Antibody Fv design against a 4-fold beta flower protein

The target was a 4-fold beta flower protein from Gammaproteobacteria: MAETTLFDGSGAPVAYISDDAESNIYLWSGVAVAYIVDSHIYGFNGKHLGWFDQGIAWDEKGHPVGFVRSVCPKMAKLEPLKKLKKLLKLKSLRKLAPLRPLNKRAVSGWSLEEFLKQGAK

The starting Fv, numbered sequentially along its heavy (H:) and light (L:) chains, was: VH: EVQLQQSGAEVVRSGASVKLSCTASGFTISDAYIHWVKQRPEKGLEWIGWITSVGYESYVPKFQGKATMTADTSSNTAYLQLSSLTSEDTAVYYCNAVRYVGNIMDSYWGQGTLVTVSA VL: DIVMTQSQKFMSTSVGDRVSITCKASQNVGKELAWYQQKPGQSPKLMIYSASSRYTGVPDRFTGSGSGTDFTLTISNMQSEDLADYFCQQFNGDPVTFGAGTKLELK

Predicted complex (target, then binder):
């Protein structure tokens, strides 16, 4: 399986990075809300959300907000069955990315779901 | 072939510290949670905690202050340090690497390290 | 902490028997339950994960069942090499916890 699950800071599966060429990020509902380009996370609405590297999604203040299983700060829970992927919406033009802050240890105040939904059209 | 090789048996004095190692081959520890498990003779398994390669960790409360876990990706080795040893710490200590592809679990165990605490 | 209870500490059995080992969780753990086999002088070996999924190489005679709080490991047509300690483990809650084990012995 080529898709990568993103867990929140409590170990709950929230989203996944698709194995498609655009690295779309789907919520477990099957709705794509974001995607990754050159380690940047953008919403489908064009908003810059943060960065993805080291298996961690980092918010715009540099706090970790999402995690692949092997780096999750809590024991990752079992993944439910994924719902069928819904049709992709057209991506809006990307807005200017801010300067990347230093990575911080403290987990973000955002839930991963709320973080990603900032990018929904 | 996936393997976890643990360091050799230890005989240590009460009050001292010991550091146990667990070296992986056939996979990188950055792909797994590394768990440590204590088993006293004729006793069940007792979970100590887990660590990730990026330094997130969780300990069972009774082991906080007793156990310190570390991981070194450059040597592909996880460590368990036990401090202020008492006779209650005499046990076999296992490392256990757990990784997943989806919900398909791989669970690999080291051979165990016997720690004997003498007065 | 989630307490895992294996009510039978010892079970006497014979080759060819059907053996059922039970495990009860103090809280709902969904399907986040594993079964381990341990023989004297050996490390534990994973048998069943996710309550009912057989680990690679585990014979078909081993079957895991249950969800929530009540779990069973069943060995059909028991073989002499199946004589061992069997432990359940939950990984739904932190900390991870184990049952005290059930030792299978020959009659």
């Amino acid at each position: 399986m080529a898709e990568t699950t993103l867990f929140d800071g409590s170990g709950a599966p929230v989203a996944y990075i698709s194995d498609d060429a655009e690295s779309n990020i789907y919520l477990w509902s099957g709705v794509a809300v974001a995607y990754i380009v050159d380690s940047h996370i953008y919403g489908f609405n064009g908003k810059h959300l943060g960065w993805f590297d080291q298996g961690i999604a980092w918010d715009e203040k540099g706090h970790p907000v999402g995690f692949v299983r092997s780096v999750c700060p809590k024991m990752a829970k079992l993944e439910p069955l994924k719902k069928l992927k819904k049709l992709l919406k057209l991506k809006s033009l990307r807005k200017l990315a801010p300067l990347r802050p230093l990575n911080k240890r403290a987990v973000s105040g955002w839930s991963l779901e709320e973080f990603l939904k900032q990018g929904a059209k | 072939e996936v393997q976890l090789q643990q360091s050799g048996a230890e005989v240590v004095r009460s009050g001292a510290s010991v550091k146990l190692s667990c070296t992986a081959s056939g996979f990188t520890i950055s792909d797994a949670y590394i768990h440590w498990v204590k088993q006293r003779p004729e006793k069940g398994l007792e979970w100590i905690g887990w660590i990730t390669s990026v330094g997130y960790e969780s300990y069972v409360p009774k082991f906080q202050g007793k156990a310190t876990m570390t991981a070194d990706t450059s040597s592909n080795t996880a460590y368990l340090q036990l401090s202020s040893l008492t006779s209650e710490d005499t046990a076999v200590y296992y490392c256990n690497a757990v990784r997943y592809v989806g919900n398909i679990m791989d669970s690999y165990w080291g051979q165990g390290t016997l720690v004997t605490v003498s007065a | 902490d989630i307490v895992m209870t294996q009510s039978q500490k010892f079970m006497s059995t014979s080759v060819g028997d059907r053996v059922s080992i039970t495990c009860k969780a103090s809280q709902n753990v969904g399907k986040e339950l594993a079964w381990y086999q341990q023989k004297p002088g050996q490390s534990p070996k994973l048998m069943i994960y996710s309550a009912s999924s057989r680990y690679t190489g585990v014979p078909d005679r081993f079957t895991g069942s249950g969800s929530g709080t009540d779990f069973t490991l069943t060995i059909s047509n028991m073989q002499s090499e199946d004589l061992a300690d069997y432990f359940c483990q939950q990984f739904n809650g932190d900390p991870v916890t184990f049952g005290a084990g059930t030792k299978l012995e020959l009659k």

All structures and effects described here came from computational prediction, not measurement.

The first variant changed H:Val101 to Thr in CDR-H3, where the valine made no persistent contact with the target. The edit was predicted to be harmless but no help, and the starting design remained the reference. Threonine, similar in shape but more polar, found no steady partner either.

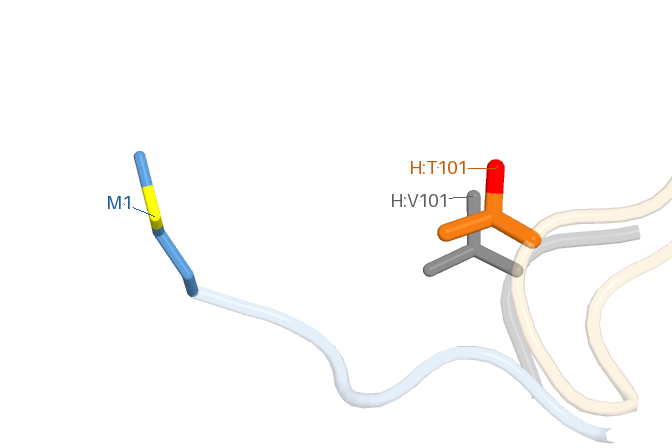
H:Val101 to Thr near target Met1, with the old side chain gray, the new one orange and the target blue. Dashes in these pictures mark polar contacts in a single prediction; a bond that most other predictions lack is treated as absent in the text.

Next came H:Tyr56 to Trp and H:Tyr100 to Trp. The first tyrosine lay against target Phe67 and Pro73, the second against Arg69. This variant was expected to be a weaker binder and was dropped. H:Trp56 contacted Val71 through Pro73 and hydrogen-bonded to the Val71 backbone, while H:Trp100 reached both Arg69 and Leu78. However, H:Ser30 lost its backbone hydrogen bond to Ser70 and H:Thr52 left Val71, so the larger rings may have unsettled neighboring contacts.

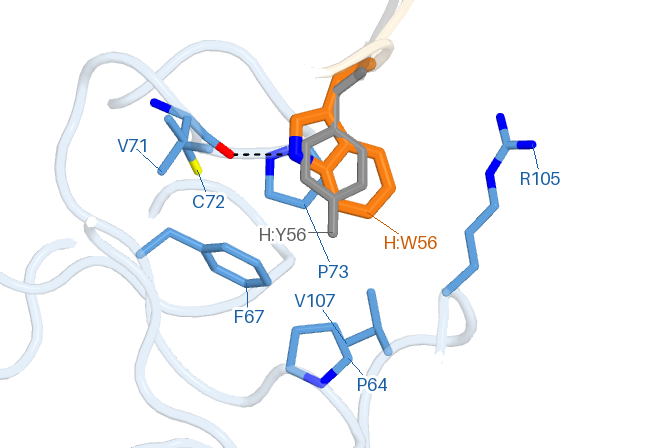
H:Tyr56 to Trp among target Phe67, Val71, Cys72, Pro73, Arg105 and Val107.

Another variant combined H:Ser30 to Asp, H:Tyr33 to Trp and H:Tyr100 to Ile. Besides the Ser70 and Arg69 contacts just described, this involved H:Tyr33, which touched Met75 and hydrogen-bonded to the backbone of Arg69, Cys72 and Lys74. The result was a large predicted loss. No reliable complex emerged, though tryptophan may have been too bulky so close to the target's main chain.

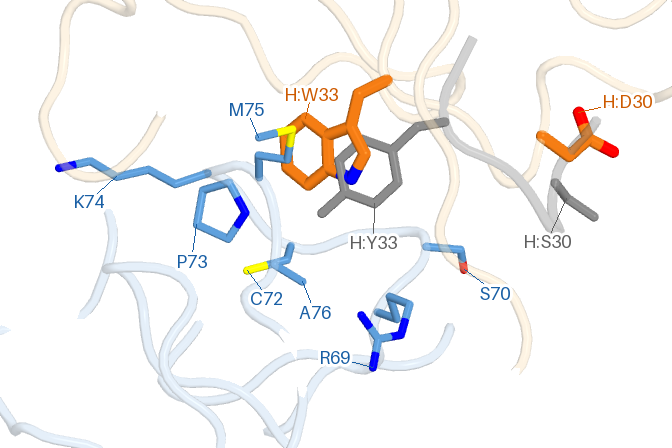
H:Tyr33 to Trp and H:Ser30 to Asp beside target Arg69, Ser70 and Cys72 through Ala76.

H:Val54 to Ala, H:Gly102 to Arg and H:Asn103 to Lys followed. The valine rested on Val71, the glycine grazed Arg69 and Glu79, and the asparagine contacted Leu78 and Glu79, hydrogen-bonding to the latter's backbone. The variant was predicted to bind far more weakly. Its position on the target was uncertain, but two added positive charges near Arg69 plausibly contributed.

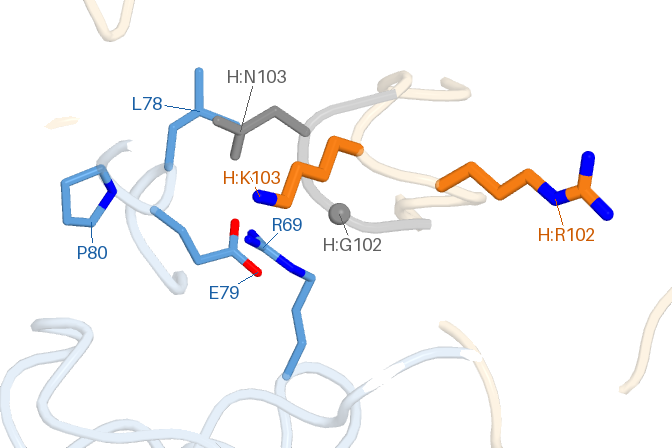
H:Asn103 to Lys and H:Gly102 to Arg near target Arg69, Leu78, Glu79 and Pro80.

H:Asp31 to Arg altered a CDR-H1 residue that only brushed Ser70. On its own, this edit was predicted to be very harmful, leaving no dependable binding geometry. Such a light contact did not explain the effect; reversing a negative charge beside a target segment rich in lysine and arginine might.

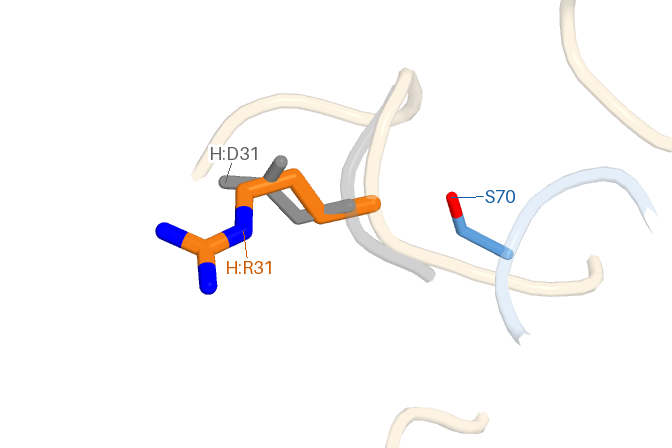
H:Asp31 to Arg next to target Ser70.

H:Tyr56 to Arg replaced the ring that lay against Phe67 and Pro73. A large predicted loss followed, and the Fv could not be placed with confidence. A flexible, positive side chain was probably a poor substitute on this nonpolar patch, particularly with Arg105 nearby.

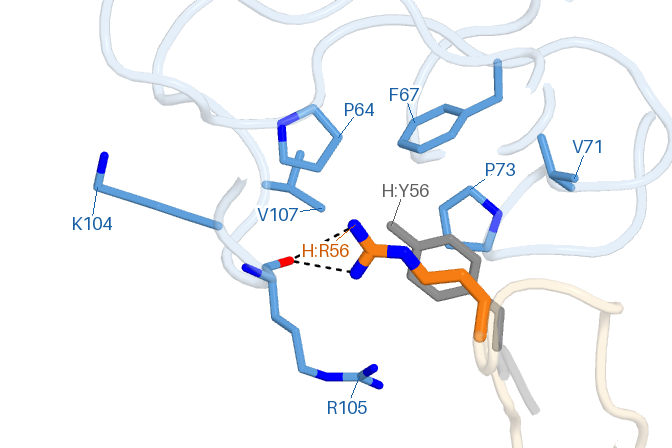
H:Tyr56 to Arg among target Phe67, Val71, Pro73, Lys104 and Arg105.

The next variant carried H:Ser30 to His, H:Tyr100 to Phe and H:Gly102 to Glu, at positions facing Ser70, Arg69 and the Arg69/Glu79 pair, respectively. Predicted binding was essentially unchanged, so the reference stayed. Histidine kept the backbone bond to Ser70, touched Val71 and hydrogen-bonded to the backbone of target Gln54. Phenylalanine still covered Arg69, suggesting that the tyrosine hydroxyl was dispensable. Glutamate merely skimmed the target's N-terminus, and H:His35 lost its contact with Met75, perhaps offsetting the additions.

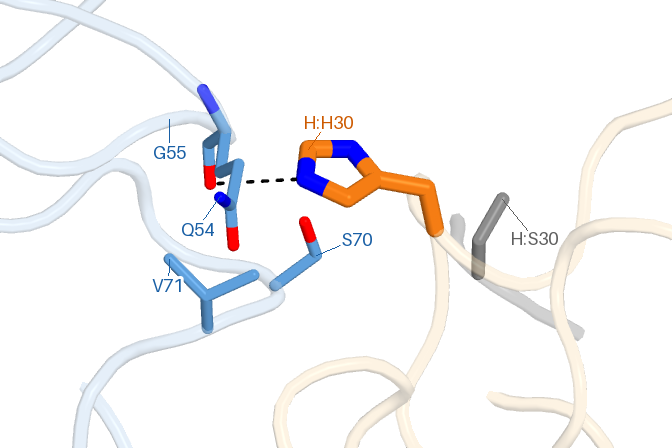
H:Ser30 to His with target Gln54, Gly55, Ser70 and Val71.

H:Thr52 to Tyr, H:Val101 to Phe and L:Ser50 to Tyr were then tried together. The threonine sat against Val71, the valine had no steady partner, and the serine was just within reach of Leu78. This variant was expected to be a much weaker binder. There was no trustworthy structure to inspect, although a ring at H:52 could have crowded the loop around Val71.

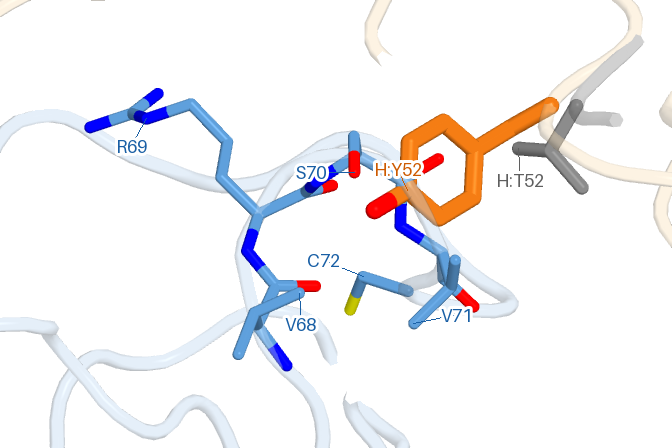
H:Thr52 to Tyr, overlaid on the reference pose, beside target Val68 through Cys72.

H:Tyr33 to Gln came with H:Trp50 to Tyr and H:Tyr100 to Glu. These rings had contacted the backbone of the Arg69 to Lys74 loop, the Pro73 to Met75 stretch, and Arg69, respectively. Together the edits were predicted to be very harmful. The binding mode became unclear, possibly because so much aromatic surface went at once.

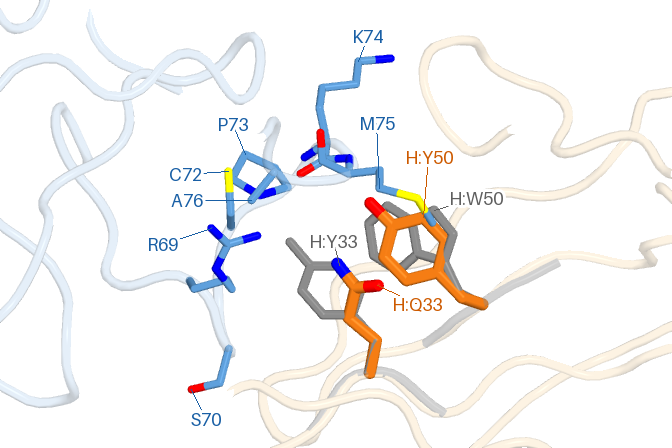
H:Tyr33 to Gln and H:Trp50 to Tyr, overlaid on the reference pose, near target Arg69 and Pro73 through Met75.

H:Tyr33 to Gln was also combined with H:Thr52 to Asn and H:Tyr56 to Trp, changing the residues that bonded to the loop backbone, touched Val71, and lay against Phe67 and Pro73. This variant was predicted to bind more tightly and became the reference. Glutamine gave up the tyrosine's hydrogen bonds and only brushed Lys74 and Met75, but H:Asn52 bonded to the Cys72 backbone while retaining Val71. H:Trp56 spanned Pro73, Arg105 and Val107, and L:Ser50 settled against Leu78. The loop seemed to be gripped differently, though no single edit could be credited.

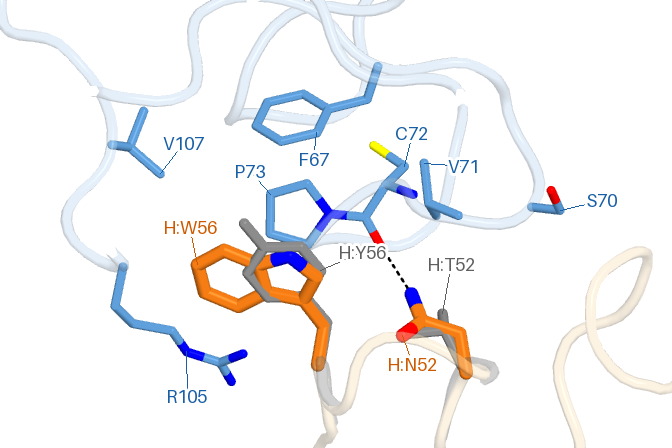
H:Tyr56 to Trp and H:Thr52 to Asn with target Val71, Cys72, Pro73, Arg105 and Val107.

On this reference came H:Ala32 to Tyr, H:Asn52 to His and L:Phe91 to Ala. The alanine and phenylalanine lightly touched Ser70 and Met75, respectively, while the asparagine held Val71 and Cys72. The predicted loss was large, with no credible placement of the Fv. Histidine may have been unable to reproduce the asparagine's backbone bond, but either other edit could have disturbed the antibody's own packing.

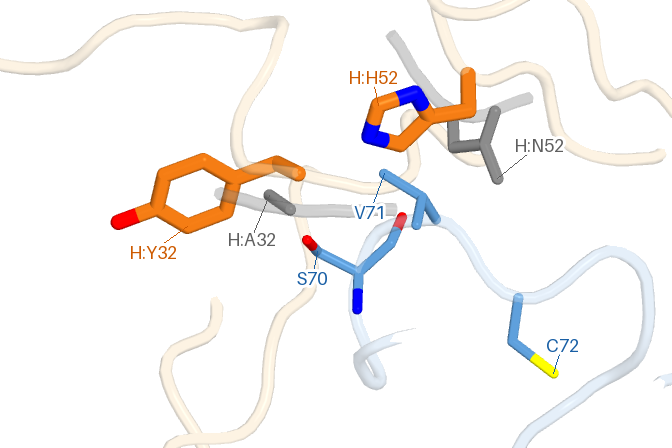
H:Asn52 to His and H:Ala32 to Tyr beside target Ser70, Val71 and Cys72.

Another combination was H:Ala32 to Asn, H:His35 to Tyr and H:Asn103 to Tyr, at residues touching Ser70, Met75 and Glu79, respectively. It was expected to be a far weaker binder. Without a reliable complex the cause remained open; all three side chains grew, and the asparagine's hydrogen bond to the Glu79 backbone was at risk.

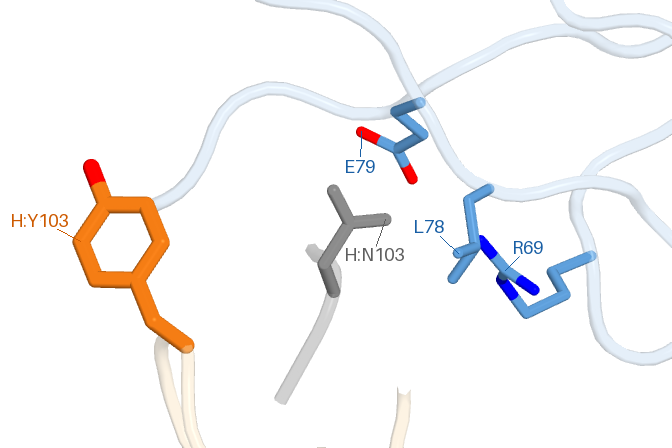
H:Asn103 to Tyr, overlaid on the reference pose, near target Arg69, Leu78 and Glu79.

H:Tyr100 to Trp was then tried alone, replacing the ring against Arg69. It gave a predicted gain and was carried forward. The broader indole kept Arg69 and added Leu78, plausibly burying more nonpolar surface. The same two tryptophans had been unfavorable with H:Tyr33 and H:Thr52 present, so their value apparently depended on these neighbors.

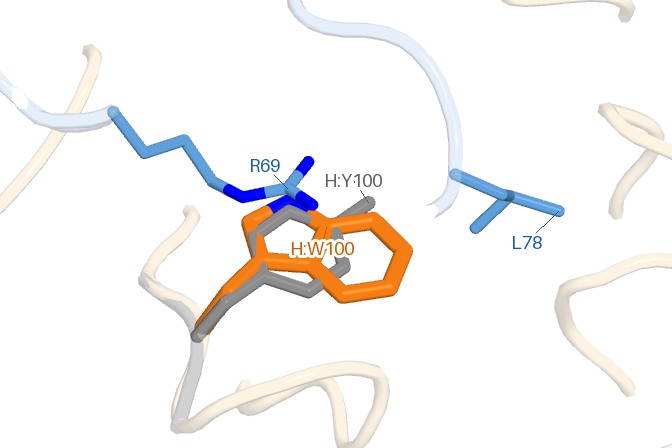
H:Tyr100 to Trp with target Arg69 and Leu78.

H:Val54 to Ala was paired with L:Asn92 to Tyr. The valine touched Val71, and the two residues made backbone hydrogen bonds to Arg105 and Lys77, respectively. The pair was predicted to be helpful and entered the reference. All those contacts survived, and the tyrosine also lay against Lys77. An aromatic face suits lysine's long aliphatic stem, a possible source of the gain, although the edits were not separated.

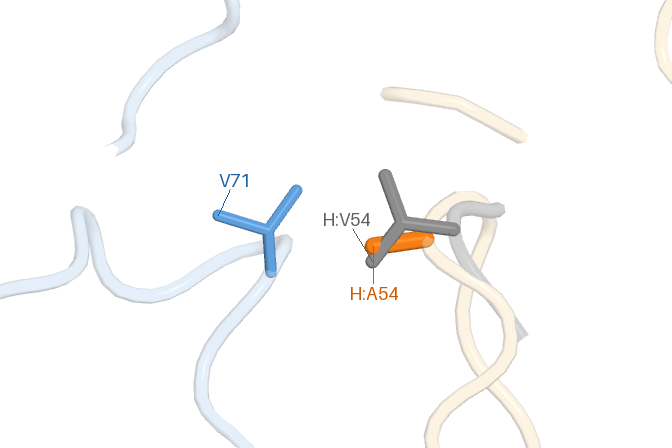
H:Val54 to Ala against target Val71.

H:Glu57 to Asp, L:Gly93 to Ser and L:Pro95 to Ile changed residues that had no lasting target contacts. This variant was expected to be a stronger binder and became the reference. Of the new residues, only the serine touched the target, grazing Met75. However, L:Asp94 formed a salt bridge with Lys74, H:Asn52 reached Ser70, and L:Val96 left Met75. Replacing the glycine and proline on either side of the aspartate may have reshaped CDR-L3 to present it better.

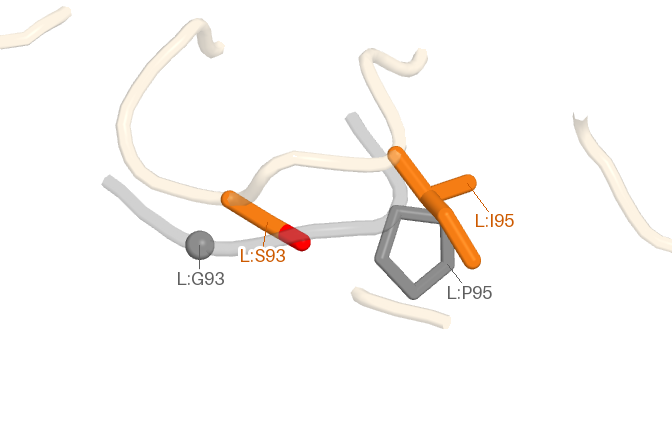
L:Gly93 to Ser and L:Pro95 to Ile, with no target residue close enough to be drawn.

That design was the best overall, predicted with a confident interface and expected to bind far more tightly than the start: VH: EVQLQQSGAEVVRSGASVKLSCTASGFTISDAQIHWVKQRPEKGLEWIGWINSAGWDSYVPKFQGKATMTADTSSNTAYLQLSSLTSEDTAVYYCNAVRWVGNIMDSYWGQGTLVTVSA VL: DIVMTQSQKFMSTSVGDRVSITCKASQNVGKELAWYQQKPGQSPKLMIYSASSRYTGVPDRFTGSGSGTDFTLTISNMQSEDLADYFCQQFYSDIVTFGAGTKLELK

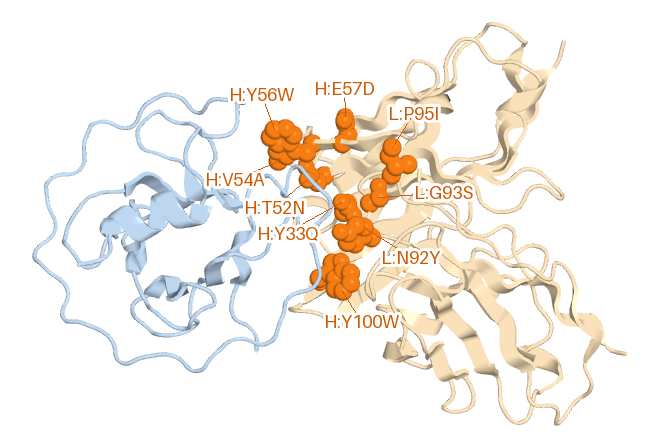
The final complex, with the target pale blue, the Fv pale orange and side chains that differ from the start as orange spheres.

Against this target, the predictions favored broad aromatic faces around the loop from Arg69 to Glu79: H:Trp50 against Lys74 and Met75, H:Trp56 across Pro73, Arg105 and Val107, H:Trp100 over Arg69 and Leu78, and L:Tyr92 along Lys77. The two added tryptophans were favorable in the company of H:Gln33 and H:Asn52. Compact polar side chains suited the exposed backbone, with H:Asn52 bonding to Cys72 and H:Asn103 to Glu79. Acidic residues served on the light chain, where L:Glu32 bonded to the Leu78 backbone and L:Asp94 paired with Lys74.

The clearest thing to avoid was added positive charge, since arginine at H:31 or H:56 alone brought a large predicted loss. Rings at H:52 and larger residues at H:32 or H:103 also accompanied large predicted losses, but only in combinations, so their individual effects remained uncertain.